The target is dihydroorotase from Aquimarina, with this sequence: MKKILIFALLSFFIAKGHGNTSNAQDPIEVGDILVIGKPSAQQYQHIHFPKTNFIIKKGGIPNYKSLIGERVIVTEVAQDKEGNRKITLKREDGRKFFNSISRVKINLEKALENKEVVLVR

Our starting binder is a nanobody, with both chains numbered sequentially: QVQLVESGGGLVQPGGSLRLSCAASGFTLSNYVPGWYRQAPGKQRELVARFAKSGRPLYADSVKGRFTISGDNAKNTVYLQMNSLKPEDTAVYYCNAFRNGSGDDDDFPEYWGQGTQVTVSS

The predicted pose of the binder on its target:
Amino acid sequence: MKKILIFALLSFFIAKGHGNTSNAQDPIEVGDILVIGKPSAQQYQHIHFPKTNFIIKKGGIPNYKSLIGERVIVTEVAQDKEGNRKITLKREDGRKFFNSISRVKINLEKALENKEVVLVR
Amino acid sequence: QVQLVESGGGLVQPGGSLRLSCAASGFTLSNYVPGWYRQAPGKQRELVARFAKSGRPLYADSVKGRFTISGDNAKNTVYLQMNSLKPEDTAVYYCNAFRNGSGDDDDFPEYWGQGTQVTVSS
Repeated sequence: MKKILIFALLSFFIAKGHGNTSNAQDPIEVGDILVIGKPSAQQYQHIHFPKTNFIIKKGGIPNYKSLIGERVIVTEVAQDKEGNRKITLKREDGRKFFNSISRVKINLEKALENKEVVLVR
Repeated sequence: QVQLVESGGGLVQPGGSLRLSCAASGFTLSNYVPGWYRQAPGKQRELVARFAKSGRPLYADSVKGRFTISGDNAKNTVYLQMNSLKPEDTAVYYCNAFRNGSGDDDDFPEYWGQGTQVTVSS
């Protein structure tokens, strides 16, 4: 039992620190699907959700965690001056984010890198 | 004035096939991003298939290899070919179209059809 499996496990892929960050060159176009992940800090840093008071004024509930695992669709792809892609998202099912706004913008490369969004393969 | 009309639903045995059509009127469908959704009783509406803007098809995992989305710009119509149907595919199927853009509010309403029932009876 020990000879083959233990050596394979103990060959220690654990010592690799290769970057598994998002690939900034992944093709993204209008109609593509992403999944919202966890915020990379106390709040989302790379998804530009509305602020809590705006959501409440619109009659919504600012439960940002409720979006984890939810699917979104790309509605626009643009590049900034540095070549970073700024994309616009809508919810897959047509509902508004927090019952308040139908589309939000993200910094795609940073959102992917920090796992605030994930590509649907 | 603006309308999406689905057709082609019905009752089919497991393993059978259906072809759904969605005809757009009052707007040019090729300026929009069309897709197919379905909703079974008591479940959330889910995406089945969608075109990306380039024409590349996208599918839910549950239908990959069995369903094919296609379109005919001259007929202003999008199709869903459904093969190898299973009881789990029973739902109302909806056509949807949205316009690309970055608007900060509801400037870009989505259009939805009324739905067509697909029933796969074992």

All structures and outcomes here are computed predictions, not measurements, and real binding may differ.

## Round 1

We begin with binder mutations A52→I, G101→E and D105→Y. A52 rests against target E29, the G101 backbone hydrogen-bonds to target T75 and R103, and D105 grazes target S102. Together, these mutations are predicted to impair binding severely. No reliable complex emerges, so we can only suspect that replacing glycine disturbs its backbone bonds.

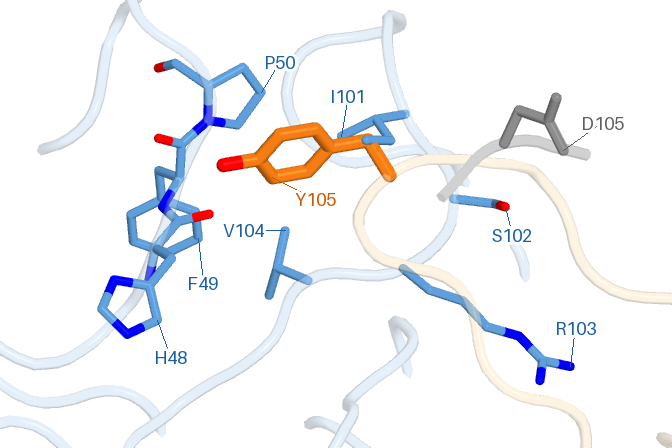
D105→Y on the earlier pose near target S102 and R103, with the old side chain gray, the new one orange and target residues blue. These views use one predicted model apiece and draw its polar contacts as dashes; the text counts only contacts that most of the models share.

## Round 2

Next come R50→F, A52→H and R56→K in the binder's CDR2 loop. R50 contacts target I73, A52 meets target E29, and R56 forms salt bridges with target E29 and D32. This variant is expected to bind far less tightly than the current lead, still our starting design. Its placement is uncertain, leaving the cause unresolved.

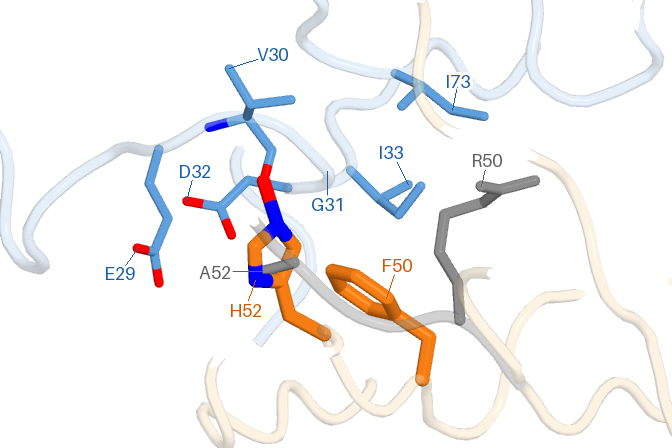
A52→H and R50→F near target E29, D32 and I73.

## Round 3

In the binder's CDR3 loop, we try F98→Y, N100→W and G103→W. F98 nestles among target V30, I73, T75 and K90, N100 touches target V30, and G103 brushes target R103. The computed verdict is greatly reduced binding. There is no dependable structure, but three larger side chains may crowd this patch.

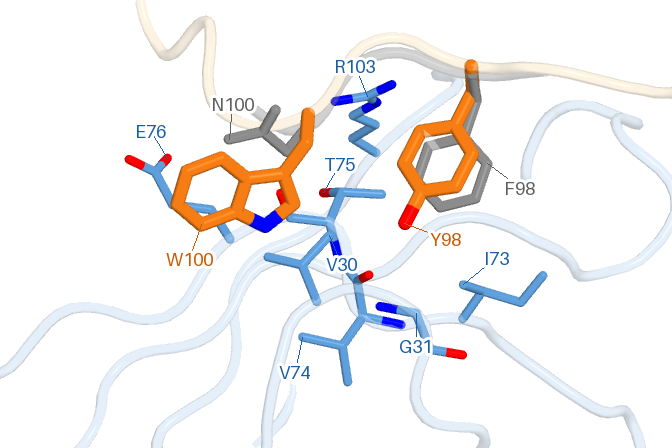
F98→Y and N100→W on the earlier pose near target V30, I73 and T75.

## Round 4

Now take F98→L, G101→L, D105→Q and D106→L. Binder F98 and G101 both meet target T75, both aspartates graze target S102, and D106 also brushes target K96. Modeling suggests that the binder loses much of its affinity. It finds no convincing position, possibly for want of the aromatic ring or the flexible glycine.

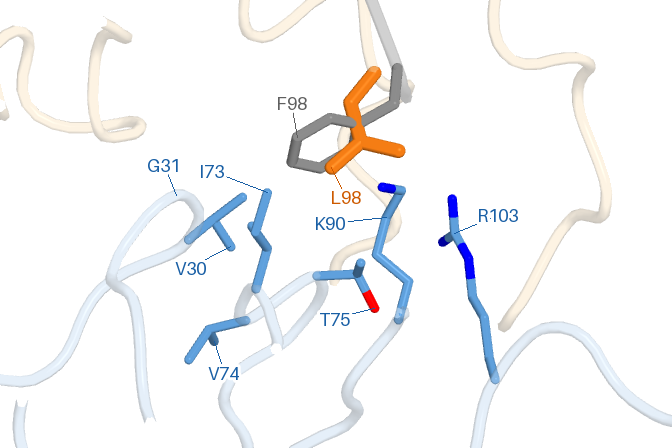
F98→L on the earlier pose near target V30, I73, T75 and K90.

## Round 5

Consider R50→D, K53→R and F108→D. Binder R50 lies against target I73, K53 shares a backbone hydrogen bond with target V30, and F108 leans on target R103. Given these mutations, the binder will likely bind far worse. The new contacts are uncertain, though an acid at binder position 50 might be unwelcome near target E29 and D32.

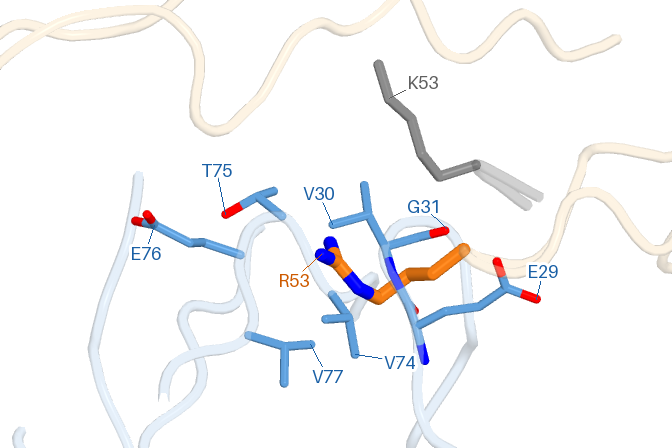
K53→R on the earlier pose near target E29 and V30.

## Round 6

Here we have R56→K, D106→A and E110→Q. Binder R56 pairs with target E29 and D32, D106 skims target K96 and S102, and E110 forms a salt bridge with target K90. Introducing these mutations impairs predicted binding.

The binder shifts, with K56 keeping both bridges and A106 making no steady contact. Q110 holds target K90 through only a hydrogen bond, so the lost charge pairing plausibly contributes.

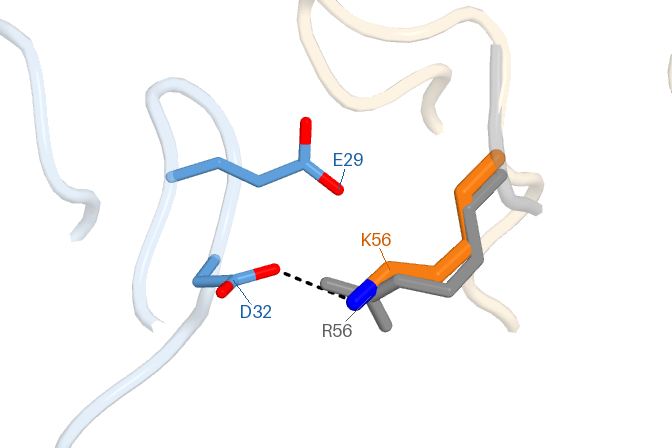
R56→K beside target E29 and D32.

## Round 7

We turn to R50→F, R56→L and D105→M. Binder R50 touches target I73, R56 bridges target E29 and D32, and D105 lightly meets target S102. The variant is predicted to bind much less tightly than the current lead. No trustworthy arrangement appears, but removing two positive charges near an acidic patch may be costly.

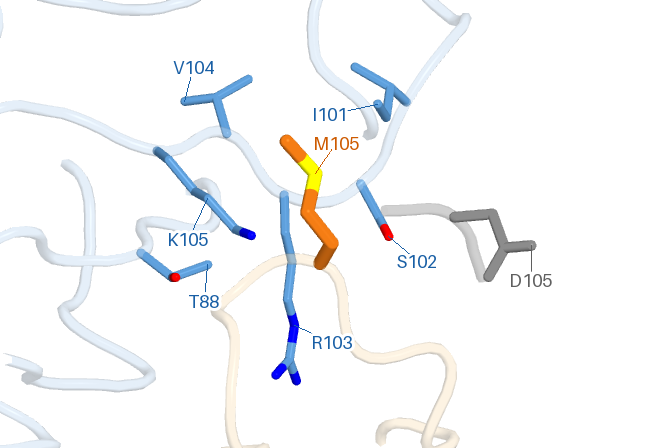
D105→M on the earlier pose near target S102, R103 and K105.

## Round 8

Next are V33→F, A52→K and E110→D. Binder V33 grazes target V30 and G31, A52 rests on target E29, and E110 pairs with target K90. The modeled verdict is improved binding, and this becomes the current lead.

In a shifted pose, binder F33 packs against target L9 and V30, and D110 keeps the bridge. Binder K52 forms salt bridges with target E29 and D32 and a hydrogen bond with target S22, despite lying near the target's positive R121. Binder R56 now pairs with target D26. Better charge matching and added packing could both help.

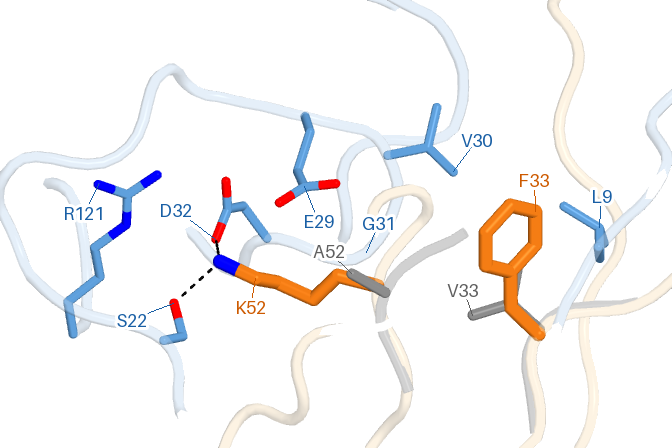
A52→K and V33→F near target L9, E29, V30 and D32, with the old binder laid onto the new pose.

## Round 9

From there we try R50→N, G55→R and D107→N. Binder R50 now just brushes target G31 and I73, G55 has no steady partner, and D107 grazes target K2. Modeling suggests a large loss of affinity.

The binder moves: N50 hydrogen-bonds to the target G31 backbone, R55 skims target F7, N107 sits free, and W112 leaves target D93. These modest changes don't readily explain such a drop.

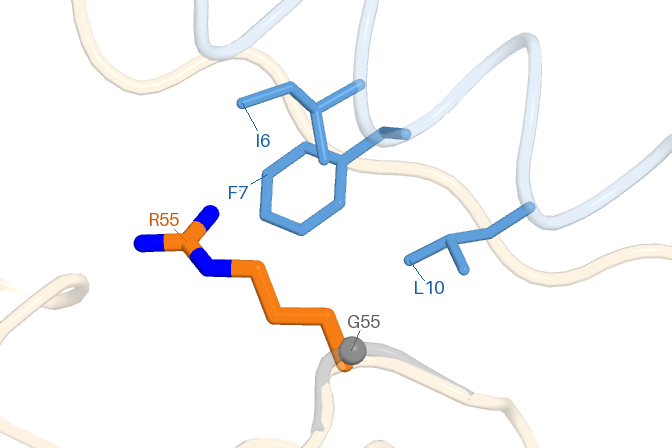
G55→R near target I6, F7 and L10, with the old binder laid onto the new pose.

## Round 10

Now take G101→A, D106→E and D110→H. The binder's G101 backbone bonds to target T75 and R103, while D106 and D110 pair with target K96 and K90, respectively. With these mutations, we expect far worse binding.

The pose shifts, binder A101 and H110 lose steady contact, and E106 only grazes target S102. Losing the backbone bonds and two salt bridges at once probably accounts for it.

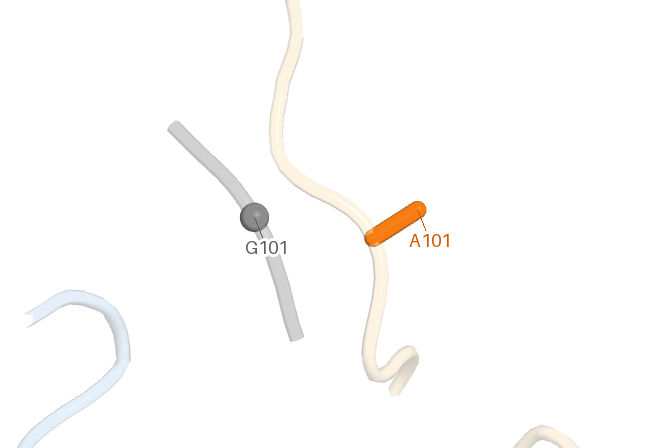
G101→A, with the old binder laid onto the new pose and no target residue close enough to draw.

## Round 11

Consider S30→L, R50→H, G55→V and L58→V. Binder S30 skims target F7 and L9, R50 brushes target G31 and I73, G55 sits free, and L58 rests on target I33. In this binder, the mutations are predicted to impair binding.

Of the four, only V58 makes steady contact, still with target I33. The cost may be indirect, since binder K52 stops packing against target D32 and binder K53 loses its backbone bond to target E29.

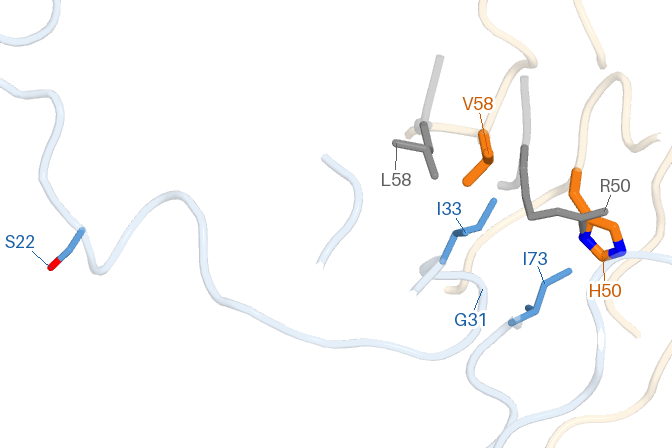
L58→V and R50→H near target G31, I33 and I73.

## Round 12

Here are R56→K, P57→A, G101→M and S102→G. Binder R56 pairs with target D26, and P57 contacts target G17 and S22. Binder G101 bonds to target T75 and R103, while binder S102 meets target E76 and T88. This variant is expected to bind less tightly than the current lead.

Binder K56 keeps its bridge and A57 makes backbone bonds with target N20 and S22, but M101 and G102 manage only glancing contact. Binder F98 also leaves target V30 and K90, suggesting that a loosened CDR3 is responsible.

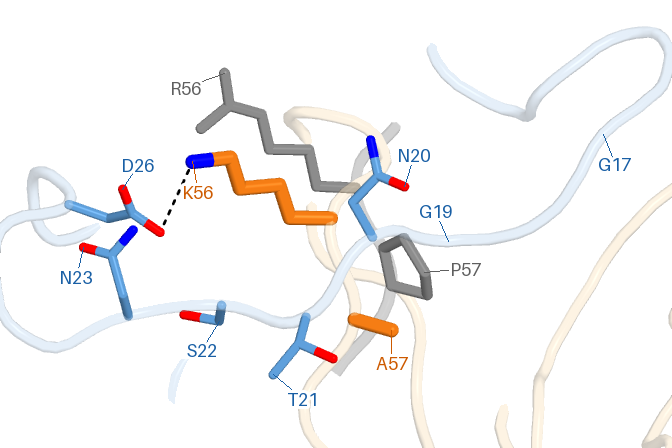
R56→K and P57→A near target N20, S22 and D26.

## Round 13

We move to R50→K, N100→D, D104→Y and D105→S. Binder R50 grazes target G31 and I73, N100 touches target V30, D104 lacks a steady partner, and D105 skims target S102. The computed verdict is essentially unchanged binding, so the current lead stays.

Binder K50 hydrogen-bonds to the target G31 backbone and lies against target I33 and I73, while Y104 meets target I101. D100 and S105 keep the old contacts. Losing the bridge from binder R56 to target D26 may offset the gains.

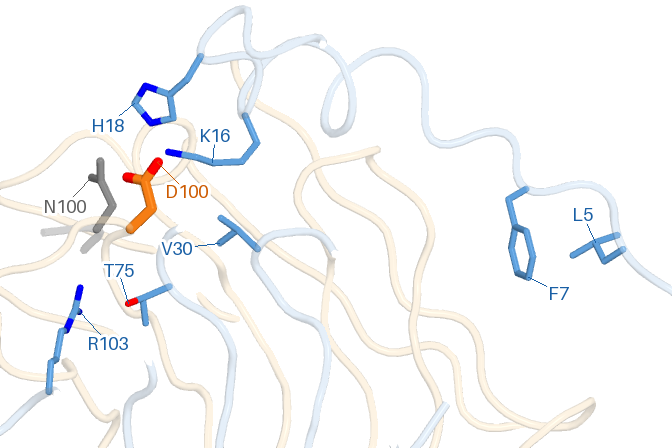
N100→D near target V30, T75 and R103.

## Round 14

Next come L29→S, P34→F, P57→I and F108→Y. Binder L29 and P34 have no steady target contact, P57 meets target G17 and S22, and F108 brushes target K3 and R103. Modeling suggests that the binder gains affinity, and all four mutations carry forward.

Binder S29 and F34 remain without partners, and I57 only skims target H18, G19 and N20. In the shifted pose, binder Y108 settles against target R103 and binder D110 against target G94. That packing may help, as might reshaping the loops by replacing two prolines.

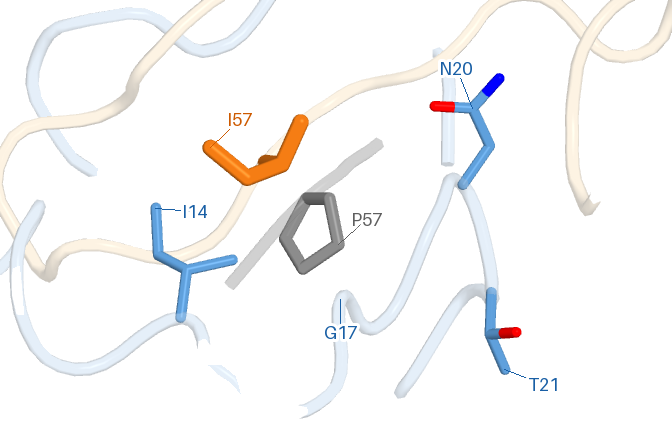
P57→I near target G17, N20 and T21.

## Round 15

Now we try F33→W, L58→Q and S102→Y. Binder F33 and L58 lie against target V30 and I33, respectively, while binder S102 hydrogen-bonds to target E76 and touches target T88. Given these mutations, the binder is predicted to bind far worse. No reliable complex emerges, but bulkier rings may fit poorly, and polar glutamine may not suit the target's isoleucine.

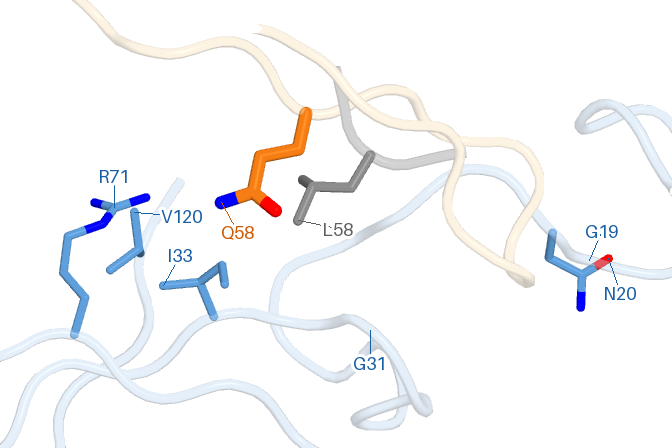
L58→Q near target G31, I33 and R71.

## Round 16

Take F34→V, N100→S and D106→G. Binder F34 has no steady partner, N100 rests on target V30, and D106 now only grazes target K96. Introducing these mutations improves predicted binding, giving us a new current lead.

Binder V34 brushes target L9, S100 skims target V30, T75 and R103, and G106 sits free. Binder D104 gains a salt bridge with target K105, while K52 loses its bridge to target E29. Smaller residues may let CDR3 settle better, though we cannot credit any single mutation.

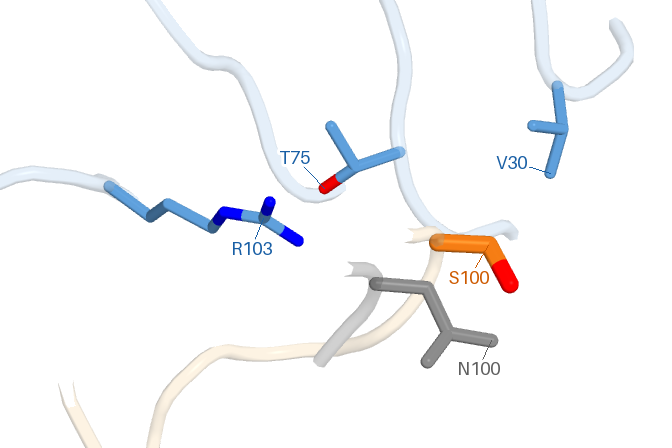
N100→S near target V30, T75 and R103.

## Round 17

Consider K52→E, F98→V and D110→A. Binder K52 bridges to target D32 and contacts target S22, E29 and G31. Binder F98 covers target V30, I73, T75 and K90, and D110 pairs with that same lysine. The variant is predicted to bind far less tightly than the current lead. Its placement is uncertain, but charge repulsion, reduced packing and a missing salt bridge could each contribute.

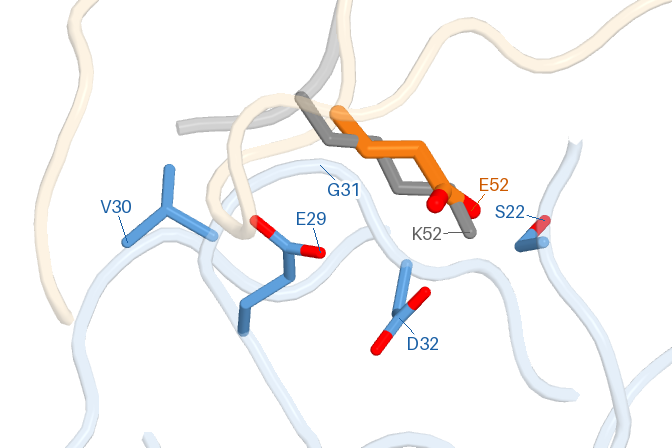
K52→E on the earlier pose near target S22, E29 and D32.

## What this target wants

The best design comes from round 16 and also builds on rounds 8 and 14. It is predicted to bind far better than the start, in a confidently modeled complex.

Its sequence is: QVQLVESGGGLVQPGGSLRLSCAASGFTSSNYFVGWYRQAPGKQRELVARFKKSGRILYADSVKGRFTISGDNAKNTVYLQMNSLKPEDTAVYYCNAFRSGSGDDGDYPDYWGQGTQVTVSS

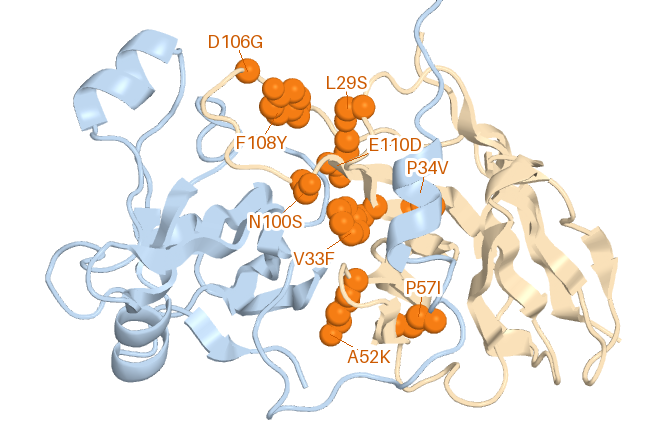
The final complex, with the target pale blue, the binder pale orange and side chains that differ from the start as orange spheres.

Because the mutations came in groups, our lessons are inferences. The predictions favor positive side chains at binder positions 52 and 56, facing the target's acidic D26, E29 and D32. They favor acids in CDR3, especially at position 110 opposite target K90, with binder D104 and D107 reaching target K105 and K96.

For packing, they favor binder F33 against target V30, L58 against target I33, and F98 across target V30, I73 and T75. Hydrogen bonds complete the interface, from binder Y37 to target E92, from K53 and S54 to target V30 and E29, and from the G101 backbone to target T75 and R103. Small residues are tolerated at binder positions 100 and 106.

Avoid replacing binder F98 or G101, or removing the acid at position 110: every variant that does so is predicted to bind worse.